Biochemist: The target is a HicA family toxin from a Dehalococcoidia type II toxin-antitoxin system: MTDERLIRKFLNDKTHITIDDCDRILASCGYYLKKSSGSHRGYHHKGFQPITIVQSKKTKYVKIPYVNRIIKNLRLEE

The starting nanobody, numbered sequentially, is: DVQLQASGGGSVQAGGSLRLSCVASQNIIDFLEMGWYRQVPGSQRERVALISGTLTFRAGSVEGRFTISRDNAKNSIYLQMNNLKPEDSAVYYCRASSDRPYWGQGTQVTVSS

In silico complex, binder last:
């Protein structure tokens, strides 16, 4: 998936964001995944607030509040 | 204190090309993102292009015509603008974001038919 298509997916198709989508967009912006226990995934970037998302074992999709948190912290709508 | 210096604006006929440059006073790897915005009088600034890490994005209105790029060694980003149209006429601003947004001075682009 191209960079532009991934951003458009976050902005326009929030119900179909996967963990892989989150990993890709955050890694592209300089975040790294820090190992977390349980269903929580923590992403870190020096000098910026960490971003945490929750992954359920029952769906591959990330819930919209977490998607919006990523959008806000990456300033994709600014 | 962050300083951004935009340059490369000018007047061209429709179909022409321009390349904008923005030089930052610090290492641009320390920004979360940088980008280009444009504004016509009486309107809000609109995002034209964005670069963050390896991620790039362009507004739909400039897709296929504009390309954003970055040179970390020169602390610069660029906007290559091809096939310019009169509706691309605006003041273009460089923006960088880290703890807060920083804006450069604008550079005027004028495209005549």

How does it sit?

Structural biologist: Its CDR2 residues Leu55 and Phe57 lie against the target's helical Ile7. CDR1's Leu32 and CDR3's Ser98 meet target Phe48, while framework Tyr37 and Arg47 hydrogen-bond to the target's tail. All structures and binding changes here are computed, not measured.

Biochemist: Each candidate mutates the best nanobody so far, the baseline. What about T56Y in CDR2?

Structural biologist: Thr56 grazes target Asp3, Glu4 and Ile7. Tyrosine is predicted to impair binding. No reliable pose emerges, perhaps because the ring is too bulky.

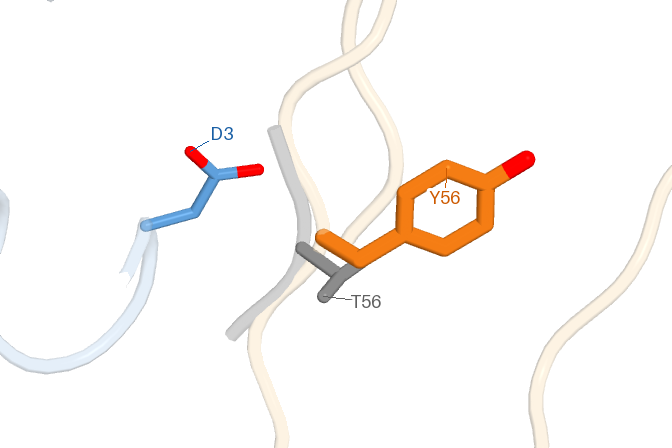
T56Y near target Asp3, with the old side chain gray, the new orange and target residues blue. Each close-up shows one of several predicted models, with close polar atoms joined by dashes; a bond that most other predictions lack is treated as absent in the text.

Biochemist: And R58H, also in CDR2?

Structural biologist: Arg58 salt-bridges target Glu4, and its backbone hydrogen-bonds to Glu4 and Arg8. The mutation is predicted to impair binding. Placement becomes uncertain; shorter, mostly neutral histidine probably cannot replace the charge pair.

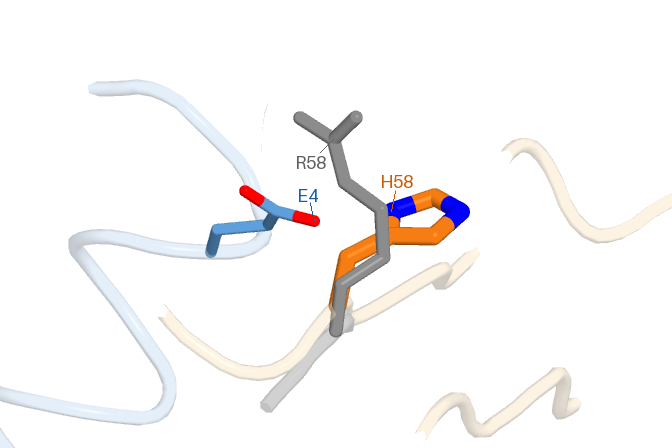
R58H near target Glu4.

Biochemist: What does G53E/D99Q do?

Structural biologist: Gly53 in CDR2 skims target Ser28, and Asp99 in CDR3 skims Phe48 and Arg75. Together the mutations are predicted to improve binding greatly, becoming the baseline. Glu53 makes a backbone hydrogen bond with target Ser28. Gln99 rests on target Phe48 and hydrogen-bonds to Gly47's backbone and, through its own backbone, to Arg75. A neutral amide may suit that aromatic patch, but neither mutation is isolated.

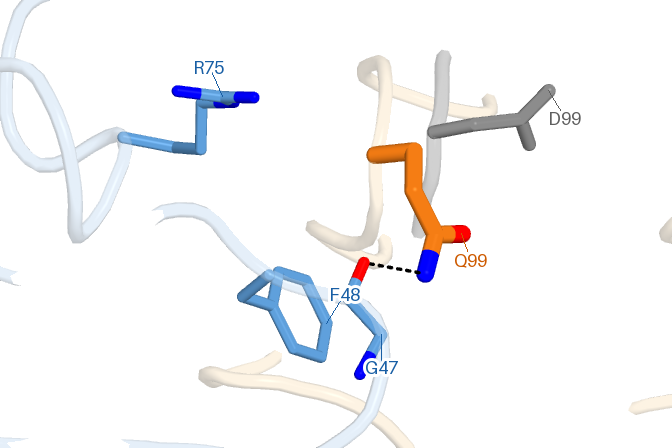
D99Q with target Gly47, Phe48 and Arg75.

Biochemist: How about E33S/S52A?

Structural biologist: CDR1's Glu33 leans on target Leu76, and CDR2's Ser52 hydrogen-bonds to Ser28. This pair is predicted to impair binding. Ser33 has no lasting contact, and Ala52 touches target Cys29 but lacks the hydroxyl. Either loss could matter.

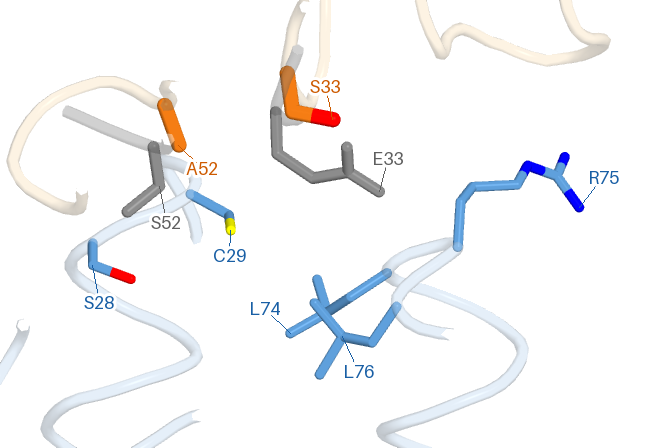
E33S/S52A with target Ser28, Cys29 and Leu74 to Leu76.

Biochemist: And D30N in CDR1?

Structural biologist: Asp30 only brushes target Phe48. Predicted binding is essentially unchanged, so the baseline stays. Asparagine is equally peripheral, suggesting this charge matters little.

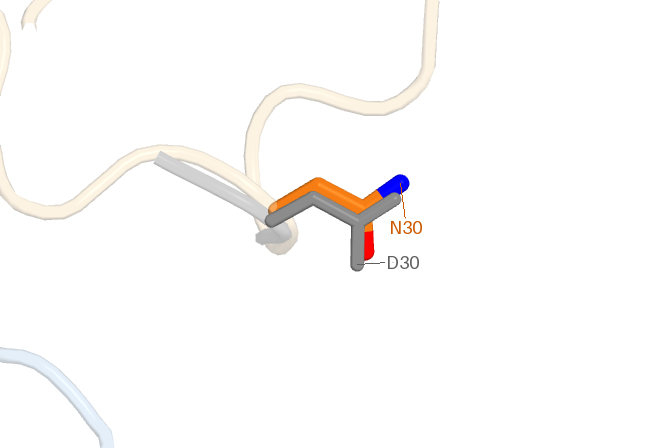
D30N, with no target residue close enough to draw.

Biochemist: What happens with E33W/L50V/T56H/R58Y?

Structural biologist: Glu33 contacts target Leu76, CDR2's Leu50 grazes Ile7 and Leu76, Thr56 meets Thr2, and Arg58 pairs with Glu4. The set is predicted to impair binding. Trp33 hydrogen-bonds to the backbone of target Leu74 and Arg75, but Val50 and His56 contribute little contact, and Tyr58 forfeits the salt bridge. Those losses may outweigh the gain.

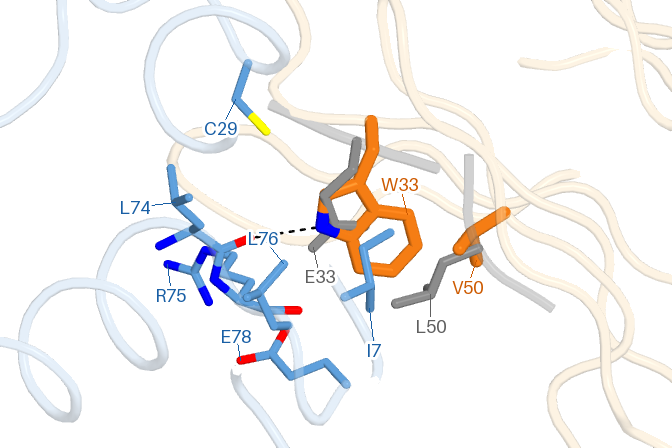
E33W/L50V with target Ile7, Cys29, Leu74 to Leu76 and Glu78.

Biochemist: What about T56P?

Structural biologist: Thr56 sits against target Thr2. Proline is predicted to impair binding severely. The complex has no dependable pose; proline may distort the loop, and it removes a backbone hydrogen-bond donor.

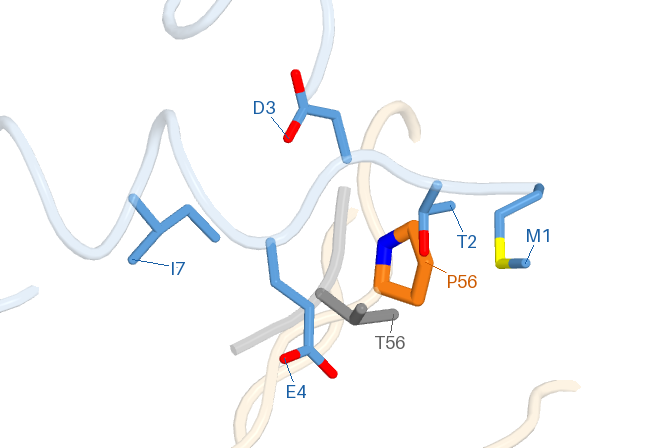
T56P laid onto the baseline pose, near target Met1 to Glu4 and Ile7.

Biochemist: And R58L/S98L?

Structural biologist: Arg58 pairs with target Glu4, and Ser98's backbone hydrogen-bonds to Arg75. The two leucines are predicted to impair binding sharply. Docking is unresolved. Losing the positive charge is a plausible cause, though Leu98 may contribute.

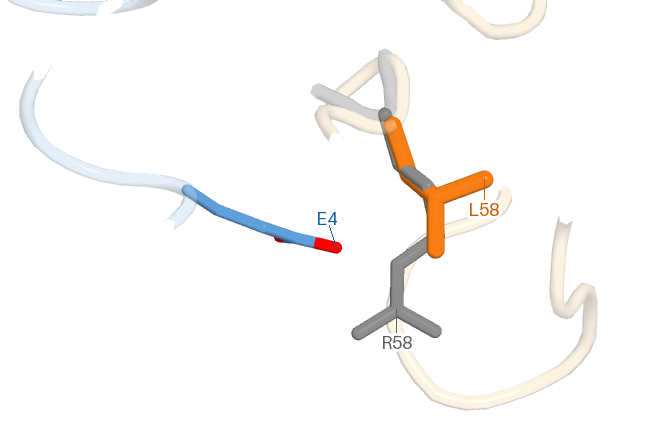
R58L laid onto the baseline pose, near target Glu4.

Biochemist: How does L55Y fare?

Structural biologist: Leu55 nestles among target Asp3, Leu6, Ile7, Ile25 and Ser28. Tyrosine is predicted to impair binding greatly. No convincing pose remains, suggesting this largely hydrophobic pocket between helices cannot take a bigger, polar-tipped ring.

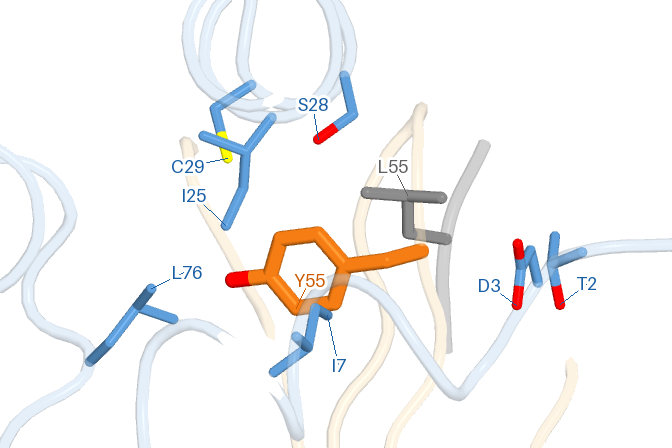
L55Y laid onto the baseline pose, among target residues including Ile7, Ile25 and Ser28.

Biochemist: What about E33N?

Structural biologist: Glu33 lies against target Leu76. Asparagine is predicted to improve binding and joins the baseline. It hydrogen-bonds to target Leu74's backbone, plausibly because its amide can donate to a carbonyl where glutamate cannot. Tryptophan also bonded there, but alongside other mutations.

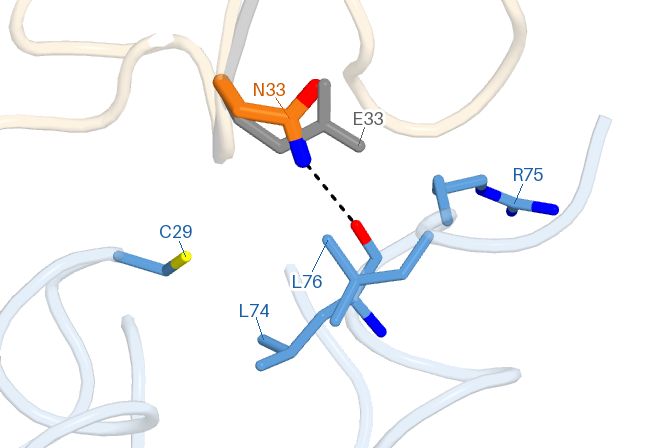
E33N with target Cys29 and Leu74 to Leu76.

Biochemist: And L32S next door?

Structural biologist: Leu32 contacts target Cys29, Phe48 and Leu74. Serine is predicted to impair binding heavily. The nanobody cannot be placed reliably, probably because a small polar residue leaves this greasy patch unfilled.

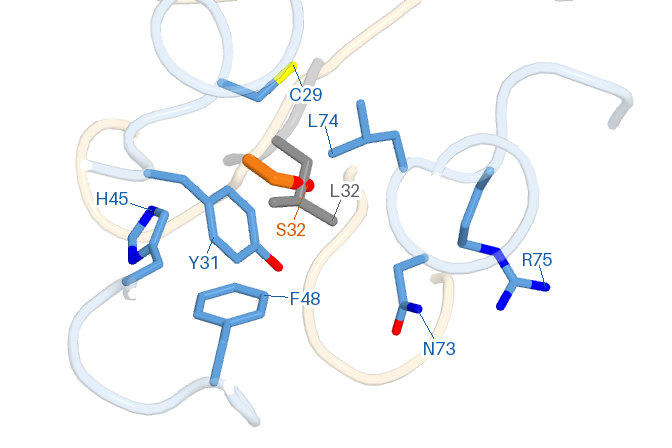
L32S among target residues including Cys29, Phe48 and Leu74.

Biochemist: What does T56V/S97T do?

Structural biologist: In this baseline Thr56 skims target Asp3, Glu4 and Ile7, while CDR3's Ser97 rests on Arg75. These mutations are predicted to impair binding markedly. Their own contacts hardly change, though Ser98 loses its backbone bond to target Arg75. That does not readily explain so large an effect.

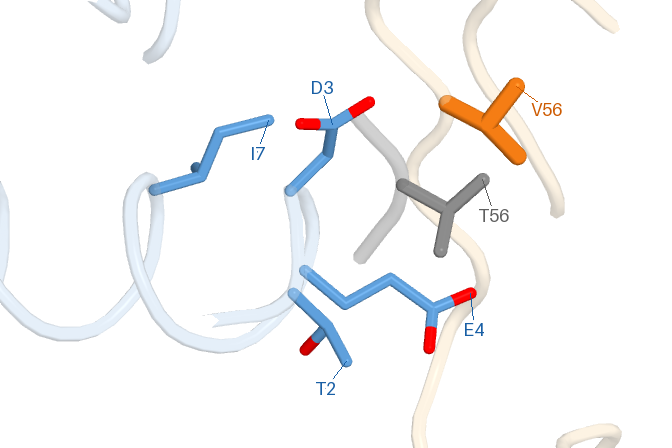
T56V near target Thr2 to Glu4 and Ile7.

Biochemist: How about D30N/L32M/R58T/R100F?

Structural biologist: Asp30 brushes target Phe48, and CDR3's Arg100 brushes Arg75. Leu32 covers the hydrophobic patch, and Arg58 pairs with target Glu4. The combination is predicted to impair binding. Met32 keeps target Phe48 and Leu74, trading Cys29 for Tyr31 and Arg75, while Asn30 and Phe100 remain peripheral. Thr58 lacks the salt bridge, a likely but unisolated cause.

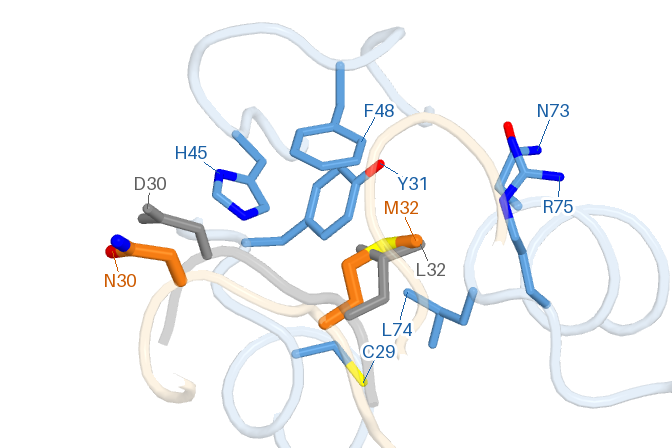
D30N/L32M with target residues including Tyr31, Phe48, Leu74 and Arg75.

Biochemist: And F31D/T54M?

Structural biologist: CDR1's Phe31 makes no consistent target contact, and CDR2's Thr54 just reaches Ser28. The pair is predicted to impair binding drastically. No trustworthy pose results. The old contacts don't explain this; altered loop shapes are one possibility.

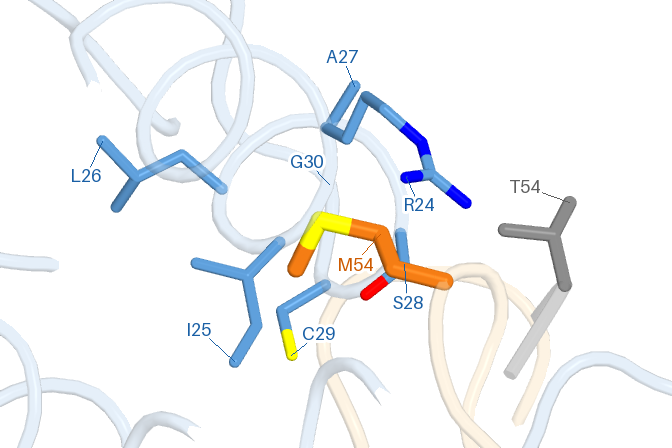
T54M laid onto the baseline pose, near target Arg24 to Gly30.

Biochemist: What about F57D?

Structural biologist: Phe57 lies across target Ile7, Arg8 and Leu11. Aspartate is predicted to improve binding and is carried forward. It keeps the Ile7 contact and salt-bridges Arg8, while the nanobody's Leu50 settles on target Ile7 and Leu76. Charge pairing apparently outweighs the lost ring and the backbone bonds to target Arg75 that CDR3 gives up.

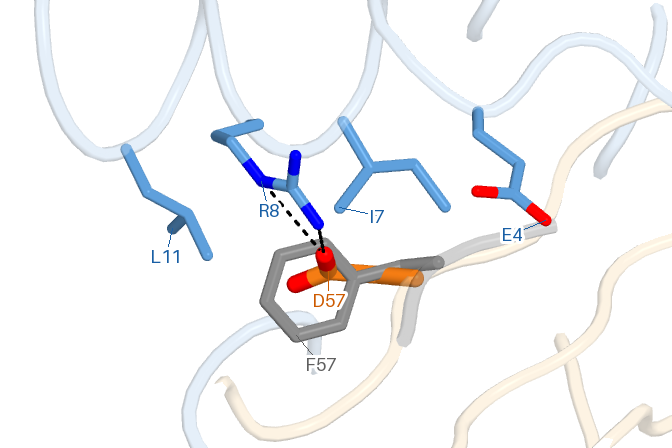
F57D with target Glu4, Ile7, Arg8 and Leu11.

Biochemist: And I29S/T56S/S97A/R100T?

Structural biologist: CDR1's Ile29 and CDR3's Arg100 have no persistent target contacts. Thr56 touches target Thr2 and shares a backbone bond with Asp3, and Ser97 meets Arg75. This candidate is predicted to improve binding and becomes the baseline. Ser56 keeps the backbone bond and adds a hydrogen bond to target Thr2. Ala97 still meets target Arg75, while Ser29 and Thr100 stay clear. A smaller hydroxyl-bearing residue may fit position 56 better, but the credit cannot be divided.

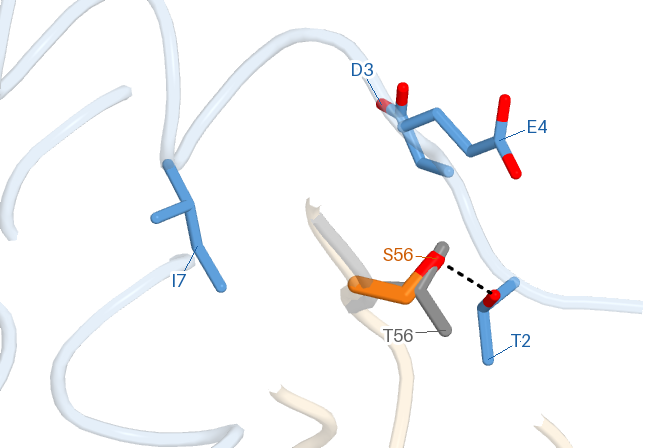
T56S with target Thr2 to Glu4 and Ile7.

Biochemist: Which design is best overall?

Structural biologist: That last one, I29S/E33N/G53E/T56S/F57D/S97A/D99Q/R100T. It has a confidently modelled interface and is predicted to bind far better than the start: DVQLQASGGGSVQAGGSLRLSCVASQNISDFLNMGWYRQVPGSQRERVALISETLSDRAGSVEGRFTISRDNAKNSIYLQMNNLKPEDSAVYYCRAASQTPYWGQGTQVTVSS

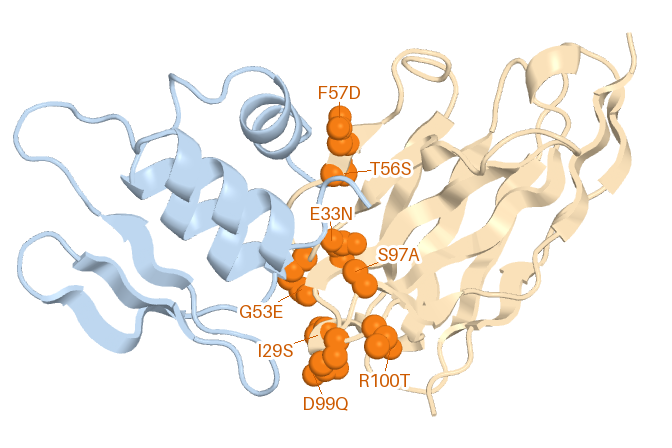
The final complex, with the target pale blue, the nanobody pale orange and mutated side chains as orange spheres.

Biochemist: So what does this target want from a binder?

Structural biologist: The predictions favor two hydrophobic anchors: Leu55 by target Leu6, Ile7 and Ile25, and Leu32 on Phe48 and Leu74. Beside them they favor complementary charges, Asp57 facing target Arg8 and Arg58 facing Glu4. Asn33 supplies a donor for target Leu74's backbone, while Tyr37, Arg47 and Arg95 hold the tail at Leu76 and Glu78.

With less certainty, since their mutations come in groups, they favor Ser52 and Glu53 at target Ser28, Ser56 at Thr2, and Gln99 at Gly47 and Phe48. They disfavor tyrosine at binder position 55, a small polar residue at 32, bulky rings or proline at 56, and giving up arginine at 58.